# Fitting a nanobody to a strand edge and an acidic helix

An exposed β-strand offers hydrogen bonds to any backbone that can align with it, but the partner's side chains must then suit everything nearby. In the DUF1902 domain-containing protein from Sutterellaceae, such a strand lies beside a helix that mixes carboxylates with small hydrophobic groups. A binder has to cover the nonpolar surface without burying those charges unpaired.

Target sequence: MEYRVGSEGWTEAAKAGLPLFCDVSARWDPEANVFVAESEDFLPAFACVAESPTWEGLGKELDAVFSDALESVLGYQESLPRLTHRIRAA

Starting nanobody sequence: EVQLVESGGGVVQPGGSLRLSCAASGFTLGDYGMAWYRQAAGIERELIASISSGNGFMYVDSVKGRFTISRDNSENTMYLQMNSLRAEDTGLYYCARGFLRSGGETYWGQGTLVTVSS

The predicted pose of the binder on its target:
């Protein structure tokens, strides 16, 4: 079972090494020619956004921004918990 | 040497817009995570927006939807587009390299002042 980022007790679960997930909405931006992914699960600390011209690149940008967000919220961890992004097309 | 120089600050009425620039020298800006911080009088600097070395972005709730961080790697410059400015946005704005405490040292510019008043 994965813990949703932003749910009650999620930071304790993360520090215990339990796997996390974030809900992500994604869309294609035809003016910028990129996929745009957004997640509000880290609020009130941060709203997170990632962009990429390819779907594969979007996953990599999401991994990177969520790793930064986790480290910012949790402080230093010797290893960050696994975080799965659950993407919904908008 | 690593150097960051902010510009574009000024006096603006509520609801107005400003665009801040952060010119970087001594390193390739696109290789690092970068951020904007804000400091009001008597308050600690607060992170308001960051951009990864790729195209990942974080915004604090108070600026979400109003501010946009971006960069132009060909000019080695980061930007902060600020729209719908409010009086509480008044403060000294700093660009920074290395916003994550565990990931290395943070380098700061001198700051550019933004005053939002009628």
């Amino acid at each position: 079972m994965e813990y949703r980022v932003g749910s009650e007790g999620w930071t304790e679960a993360a520090k215990a090494g339990l796997p996390l997930f974030c809900d992500v909405s994604a869309r294609w931006d035809p003016e910028a020619n990129v996929f745009v992914a957004e997640s509000e699960d880290f609020l009130p600390a941060f709203a997170c956004v990632a962009e990429s011209p390819t779907w594969e690149g979007l996953g990599k940008e999401l991994d990177a921004v969520f790793s930064d967000a986790l480290e910012s919220v949790l402080g230093y961890q010797e290893s960050l918990p696994r975080l799965t992004h659950r993407i919904r097309a908008a | 040497e690593v150097q960051l120089v902010e510009s574009g600050g000024g006096v603006v009425q509520p609801g107005g817009s400003l665009r801040l620039s952060c010119a970087a020298s001594g390193f390739t800006l696109g290789d690092y995570g970068m951020a904007w911080y804000r400091q009001a009088a008597g308050i600690e600097r607060e992170l308001i927006a960051s951009i990864s070395s790729g195209n990942g972005f974080m915004y604090v709730d108070s600026v979400k939807g109003r501010f946009t961080i971006s960069r132009d790697n060909s000019e080695n410059t980061m930007y902060l587009q600020m729209n719908s400015l409010r009086a509480e946005d008044t403060g000294l704005y700093y660009c920074a390299r290395g916003f994550l405490r565990s990931g290395g040292e943070t380098y700061w510019g001198q700051g550019t002042l933004v005053t939002v008043s009628s």

All structures and outcomes were computed rather than measured, with each effect obtained by comparing predicted interfaces. Residues are numbered sequentially along each chain, not by an antibody scheme.

In the starting model, the binder's CDR2 paired with the target strand from A47 to E51, its framework met target E40, L43, F46 and A47, and its CDR3 reached the target helix at D68 and S72. Each variant was built from, and compared with, the best design so far, called the working design.

## 1. S52E+M58D

Binder S52 grazed target E61 and D68, while binder M58 rested against target F46, C48, D68 and A69. S52E+M58D was predicted to underperform the working design by a wide margin, and no reliable binding pose emerged. Repulsion between the new carboxylates and the acidic helix is plausible, as is lost hydrophobic packing, but the mutations were not separated.

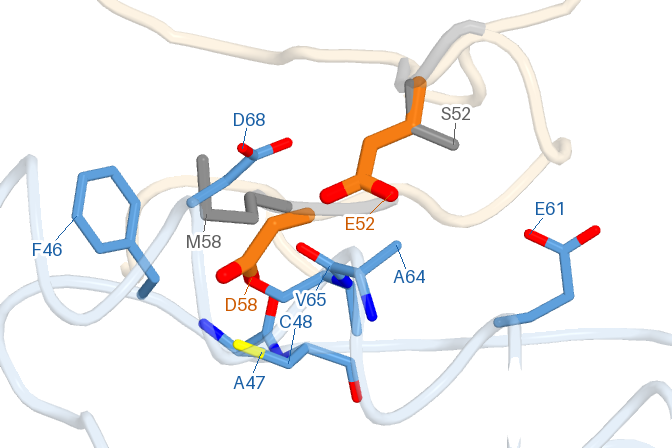
S52E+M58D laid onto the earlier pose, with old side chains gray, new ones orange, and target residues, including F46, E61 and D68, blue. Each close-up shows one of several predicted models, with close polar atoms joined by dashes; the description keeps to bonds found in a majority of the models.

## 2. M58Y

This design changed only the methionine lying between target F46 and the helix. With M58Y in place, the binder was expected to bind far worse, and it could not be placed with confidence. A rigid phenol ring probably could not follow a space that suited a slender, flexible chain.

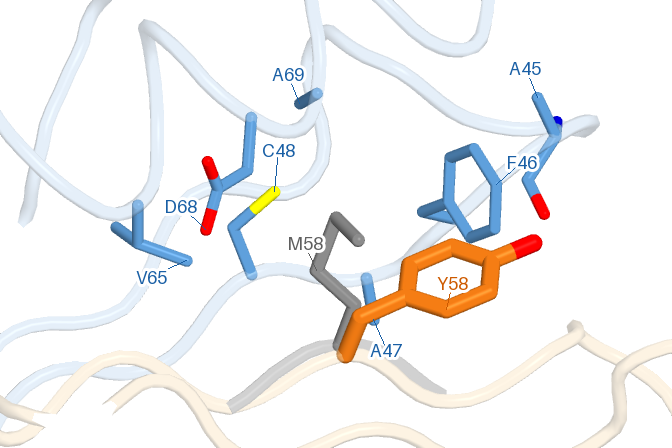
M58Y laid onto the earlier pose, among target F46, C48, D68 and A69.

## 3. G56S+M58W

Binder G56 lightly touched target V49, A50, E61 and V65, close to where binder M58 met target F46. G56S+M58W amounted to a large predicted setback, leaving the complex undefined. Tryptophan may have been too bulky, as tyrosine seemed to be, although the serine could also have contributed.

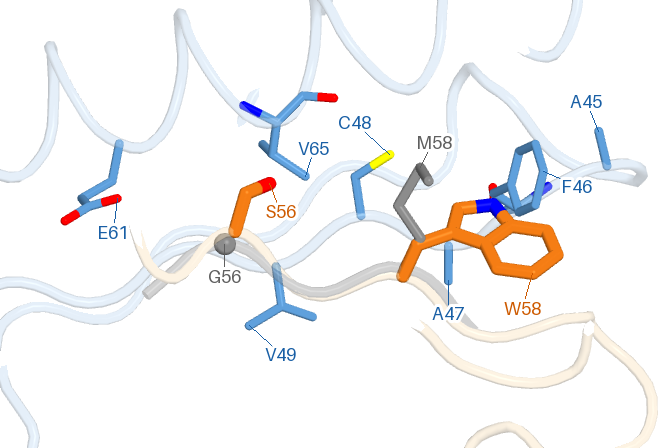
G56S+M58W laid onto the earlier pose, near target F46, V49, E61 and V65.

## 4. S52R

Binder S52, at the fringe of target E61 and D68, became arginine. S52R outperformed the working design in the prediction and was carried forward.

The arginine formed a salt bridge with target D68, hydrogen-bonded to the backbone of target A64, and lay along A64, V65 and D68. Elsewhere, binder R101 gained contact with target Y76, and binder M58 lost contact with target C48. A long cationic side chain plausibly complemented the acidic helix.

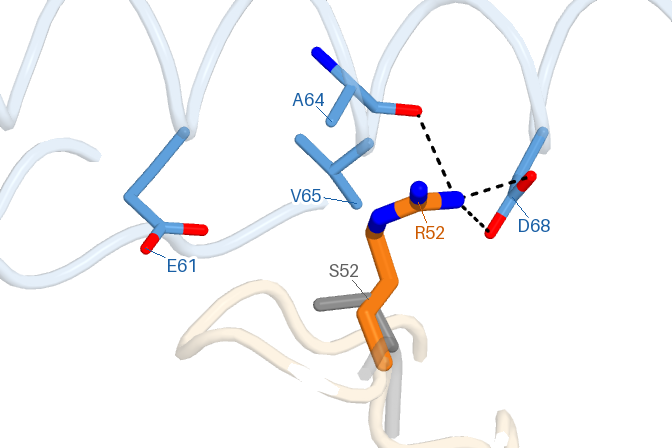
S52R beside target E61, A64, V65 and D68.

## 5. R52T+N55G

Binder R52 held the salt bridge to target D68. Binder N55 lay against target E51, and its backbone hydrogen-bonded to target E51 and E61. With R52T+N55G in place, predicted binding was far weaker.

Threonine still met target A64 and V65 but lacked the arginine's polar bonds, while glycine kept the backbone bonds without packing against target E51. Binder R101 also left target Y76. Either mutation could have driven the decline.

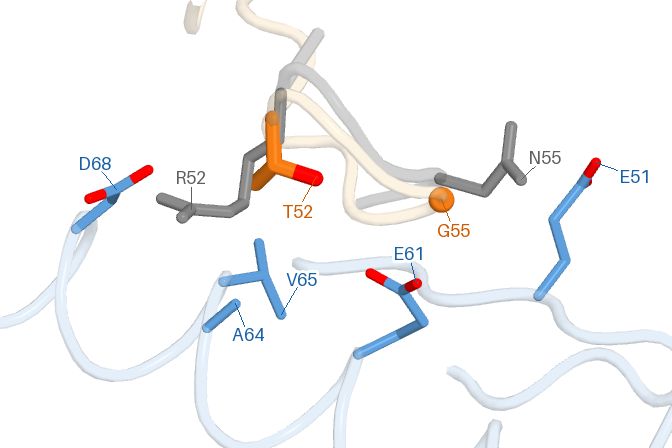
R52T+N55G with target E51, E61, A64, V65 and D68.

## 6. Y59L

Binder Y59 paired its backbone with target A47 and leaned on target V49. Y59L was a severe computed setback and yielded no trustworthy pose. Since leucine can make the same backbone bonds, the tyrosine side chain probably helped to hold the paired strands together.

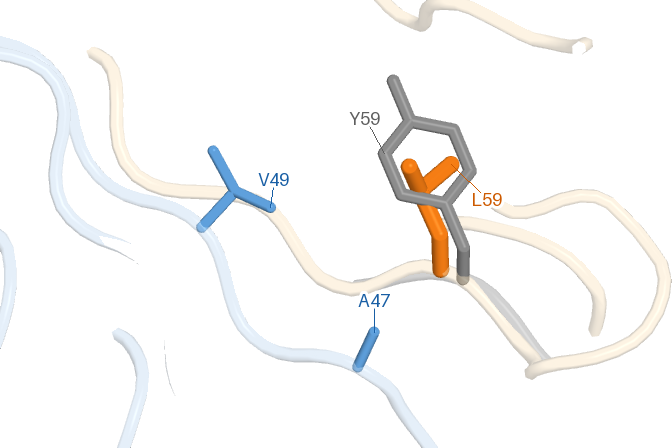
Y59L next to target A47 and V49.

## 7. F57M

Binder F57 shared a backbone hydrogen bond with target V49 and covered both V49 and E51. F57M was predicted to fall far below the working design, with no dependable placement on the target. Hydrophobicity alone was apparently insufficient, and a flat, rigid ring may cover this strand better than a flexible chain.

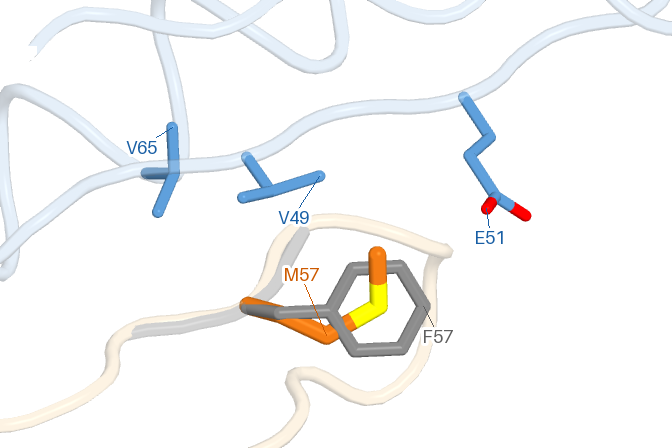
F57M near target V49, E51 and V65.

## 8. F57P+Y59I

Binder F57 and Y59 both rested on target V49 and paired with the target strand. With F57P+Y59I in place, the binder was expected to bind much more weakly, and its position was uncertain. Proline lacks the amide hydrogen used in strand pairing, and both rings were gone, so several causes were possible.

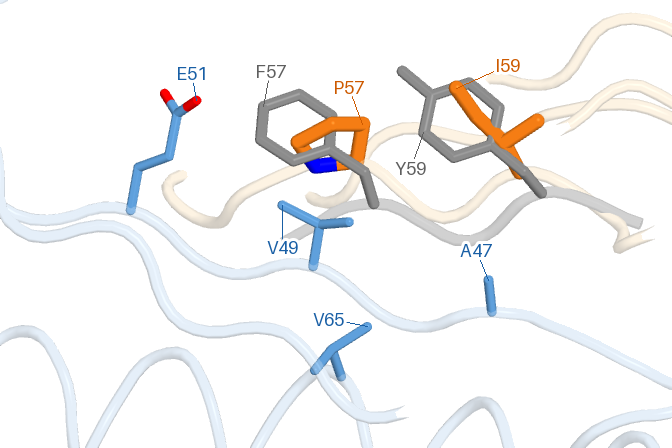
F57P+Y59I laid onto the earlier pose, along target A47, V49 and E51.

## 9. G56A+G103Q

Binder G56 only skimmed target V49, A50, E61 and V65, and binder G103 in CDR3 had no consistent target contact. G56A+G103Q was a predicted improvement and became the working design.

The alanine settled against target E61 and V65, whereas the glutamine just reached target D68. Binder S102 gained contact with target Y76, binder F99 met target D68 as it had at the start, and binder R52 came away from target V65. The added methyl may have filled a small gap, but neither mutation was tested alone.

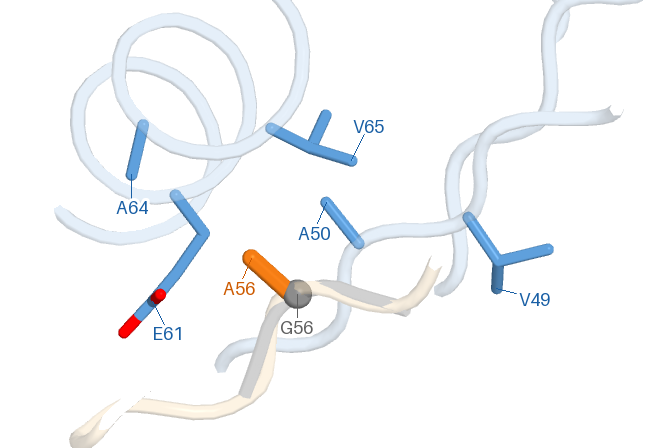
G56A among target V49, A50, E61 and V65.

## 10. N55I+Y59W

Binder N55 met target E51 and E61 at one end of the paired strand, and binder Y59 met target A47 and V49 at the other. N55I+Y59W greatly underperformed the working design in the prediction, and gave no convincing complex. Branched isoleucine may have strained the CDR2 turn, or the larger indole may have fitted poorly.

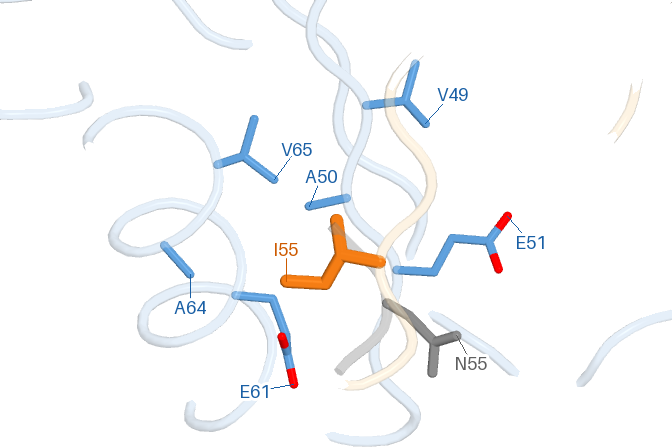
N55I near target A50, E51 and E61.

## 11. R52K

Binder R52 still formed a salt bridge with target D68 and a hydrogen bond to the backbone of target A64. With R52K in place, predicted binding was about the same, so arginine was retained.

Lysine kept the salt bridge and lay against target A64 without the hydrogen bond, while binder Q103 gained a hydrogen bond to target D68. The guanidinium group therefore seemed dispensable.

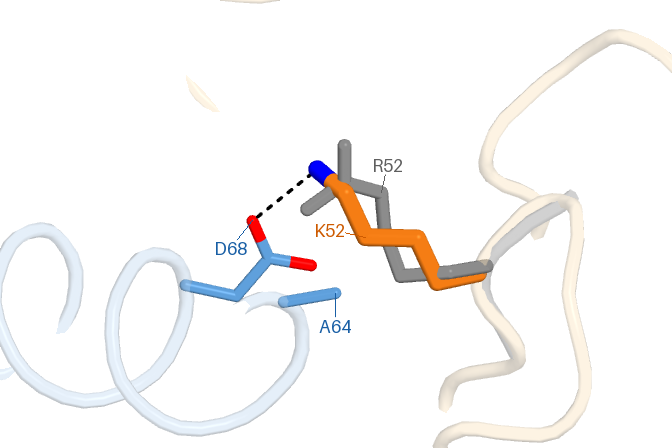
R52K facing target A64 and D68.

## 12. F99Q

Binder F99 in CDR3 rested on target D68. F99Q was a computed setback. The glutamine made no lasting contact with the target, suggesting that a broad ring served this spot better than a flexible amide, despite the charged neighbour.

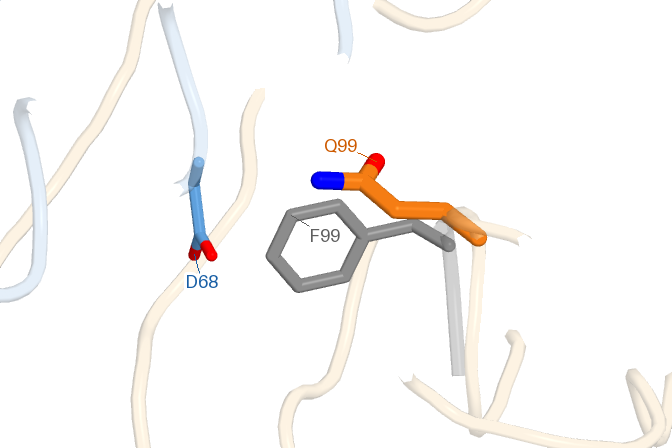
F99Q beside target D68.

## 13. F99L

The same phenylalanine, lying against target D68, next became leucine. F99L was predicted to underperform the working design.

Leucine only brushed target S72. Binder Q103 gained a hydrogen bond to target D68, but binder R52 lost its bond to target A64 and binder S102 left target Y76. Together with F99Q, this suggested that the ring's shape and reach mattered beyond its nonpolar character.

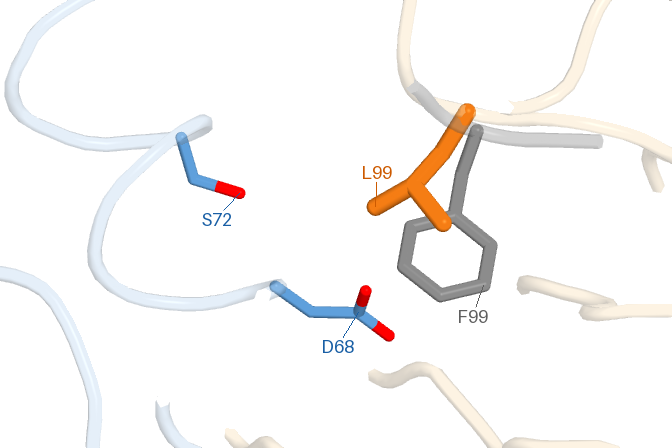
F99L with target D68 and S72.

## 14. R52S

Binder R52, bonded to target D68 and A64, was returned to serine. With R52S in place, the binder was predicted to bind better, and this became the working design.

Serine made only glancing contact with target E61, while binder M58 gained packing against target V65. These contacts do not fully explain why giving up a salt bridge helped. Arginine had been favored before G56A+G103Q, so those mutations may have changed the fit against the helix enough to make a small residue preferable.

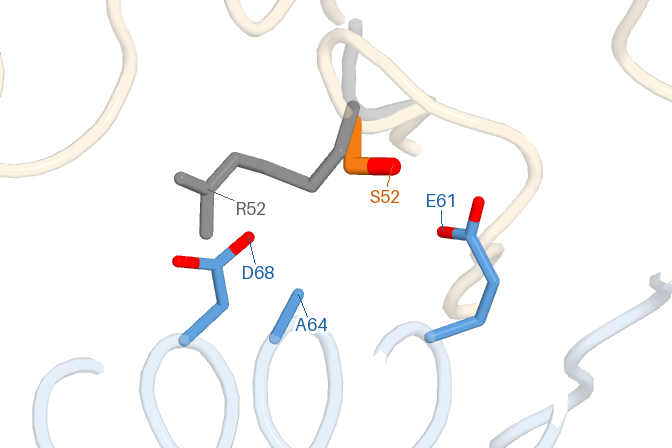
R52S near target E61, A64 and D68.

## 15. Y59R

Binder Y59 remained paired with target A47 and in contact with target V49. Y59R proved a large predicted setback.

Arginine preserved the backbone bond but lost the packing on target V49, although binder A56 gained contact with target A50. As with leucine, a backbone able to pair was apparently not enough without the tyrosine side chain.

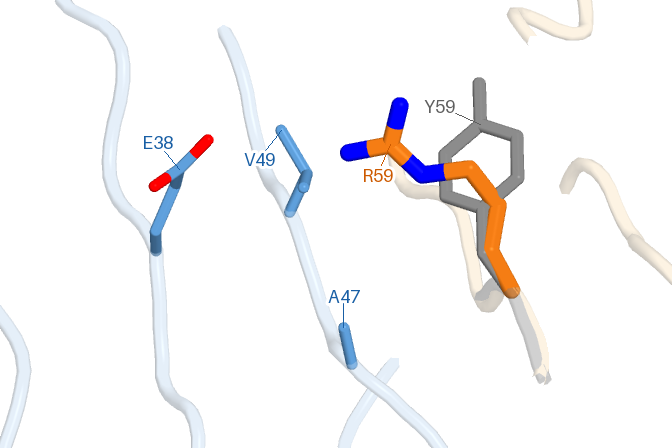
Y59R beside target E38, A47 and V49.

## 16. N55Y+S102N

Binder N55 contacted target E51 and E61. Binder S102 hydrogen-bonded to target E71 through both backbone and side chain, and touched target Y76. N55Y+S102N fell below the working design in the prediction and was not kept.

Tyrosine preserved the contacts at position 55. The new asparagine bonded to and lay against target E71, but lost the backbone bond and the contact with target Y76. Those losses may explain the decline, though a cost from the tyrosine cannot be excluded.

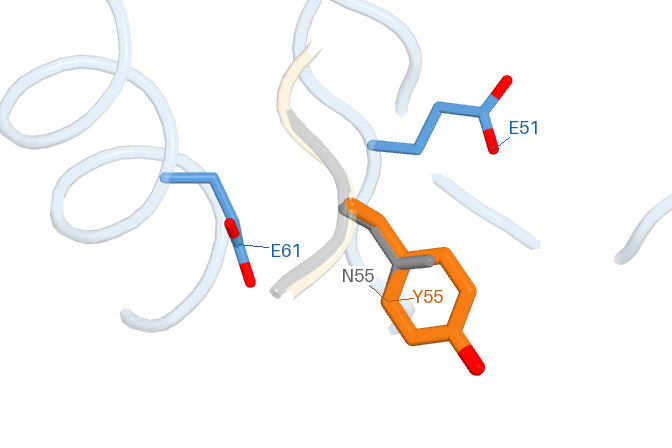
N55Y next to target E51 and E61.

## The best design and what the target favors

The best design overall was design 14: EVQLVESGGGVVQPGGSLRLSCAASGFTLGDYGMAWYRQAAGIERELIASISSGNAFMYVDSVKGRFTISRDNSENTMYLQMNSLRAEDTGLYYCARGFLRSQGETYWGQGTLVTVSS

It differed from the start only by G56A+G103Q, since position 52 had returned to serine. It was predicted to bind far better than the starting nanobody, and its interface was modelled with confidence.

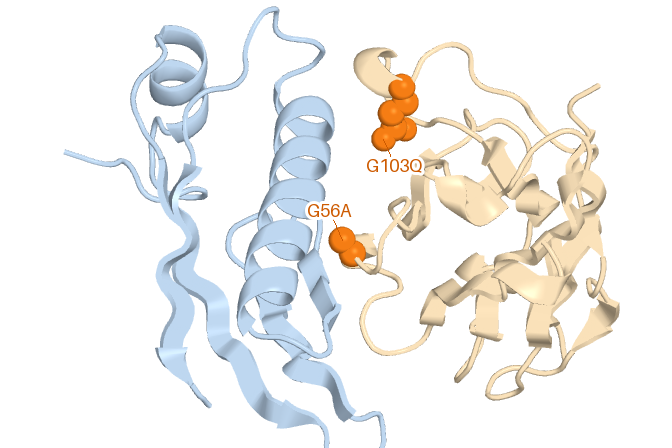
The final complex, with the target pale blue, the binder pale orange, and the side chains that differ from the start as orange spheres.

The predictions favored a CDR2 whose backbone paired with target E51, V49 and A47 through binder positions 55, 57 and 59. They preferred phenylalanine at 57 and tyrosine at 59 over target V49, with a flexible methionine at 58 between target F46 and the helix. Every design that altered positions 57 to 59 fared far worse, which argued against removing either ring or placing a bulky aromatic, and probably an acid, at 58. Asparagine remained the safest choice at binder position 55, although it was never changed alone.

Against the helix, the predictions favored binder A56 together with Q103 and, in that setting, a small serine at 52. A salt bridge to target D68 did not guarantee a better design. In CDR3 they preferred phenylalanine at 99 to glutamine or leucine, while binder L100, R101 and S102 extended the interface over target E71, S72 and Y76. The framework contacts, including binder L47 and V60 on target F46 and binder K64 paired with target E40, were never varied. Despite the site's acidity, the predictions rewarded closely fitting side chains around a paired strand more consistently than added positive charge.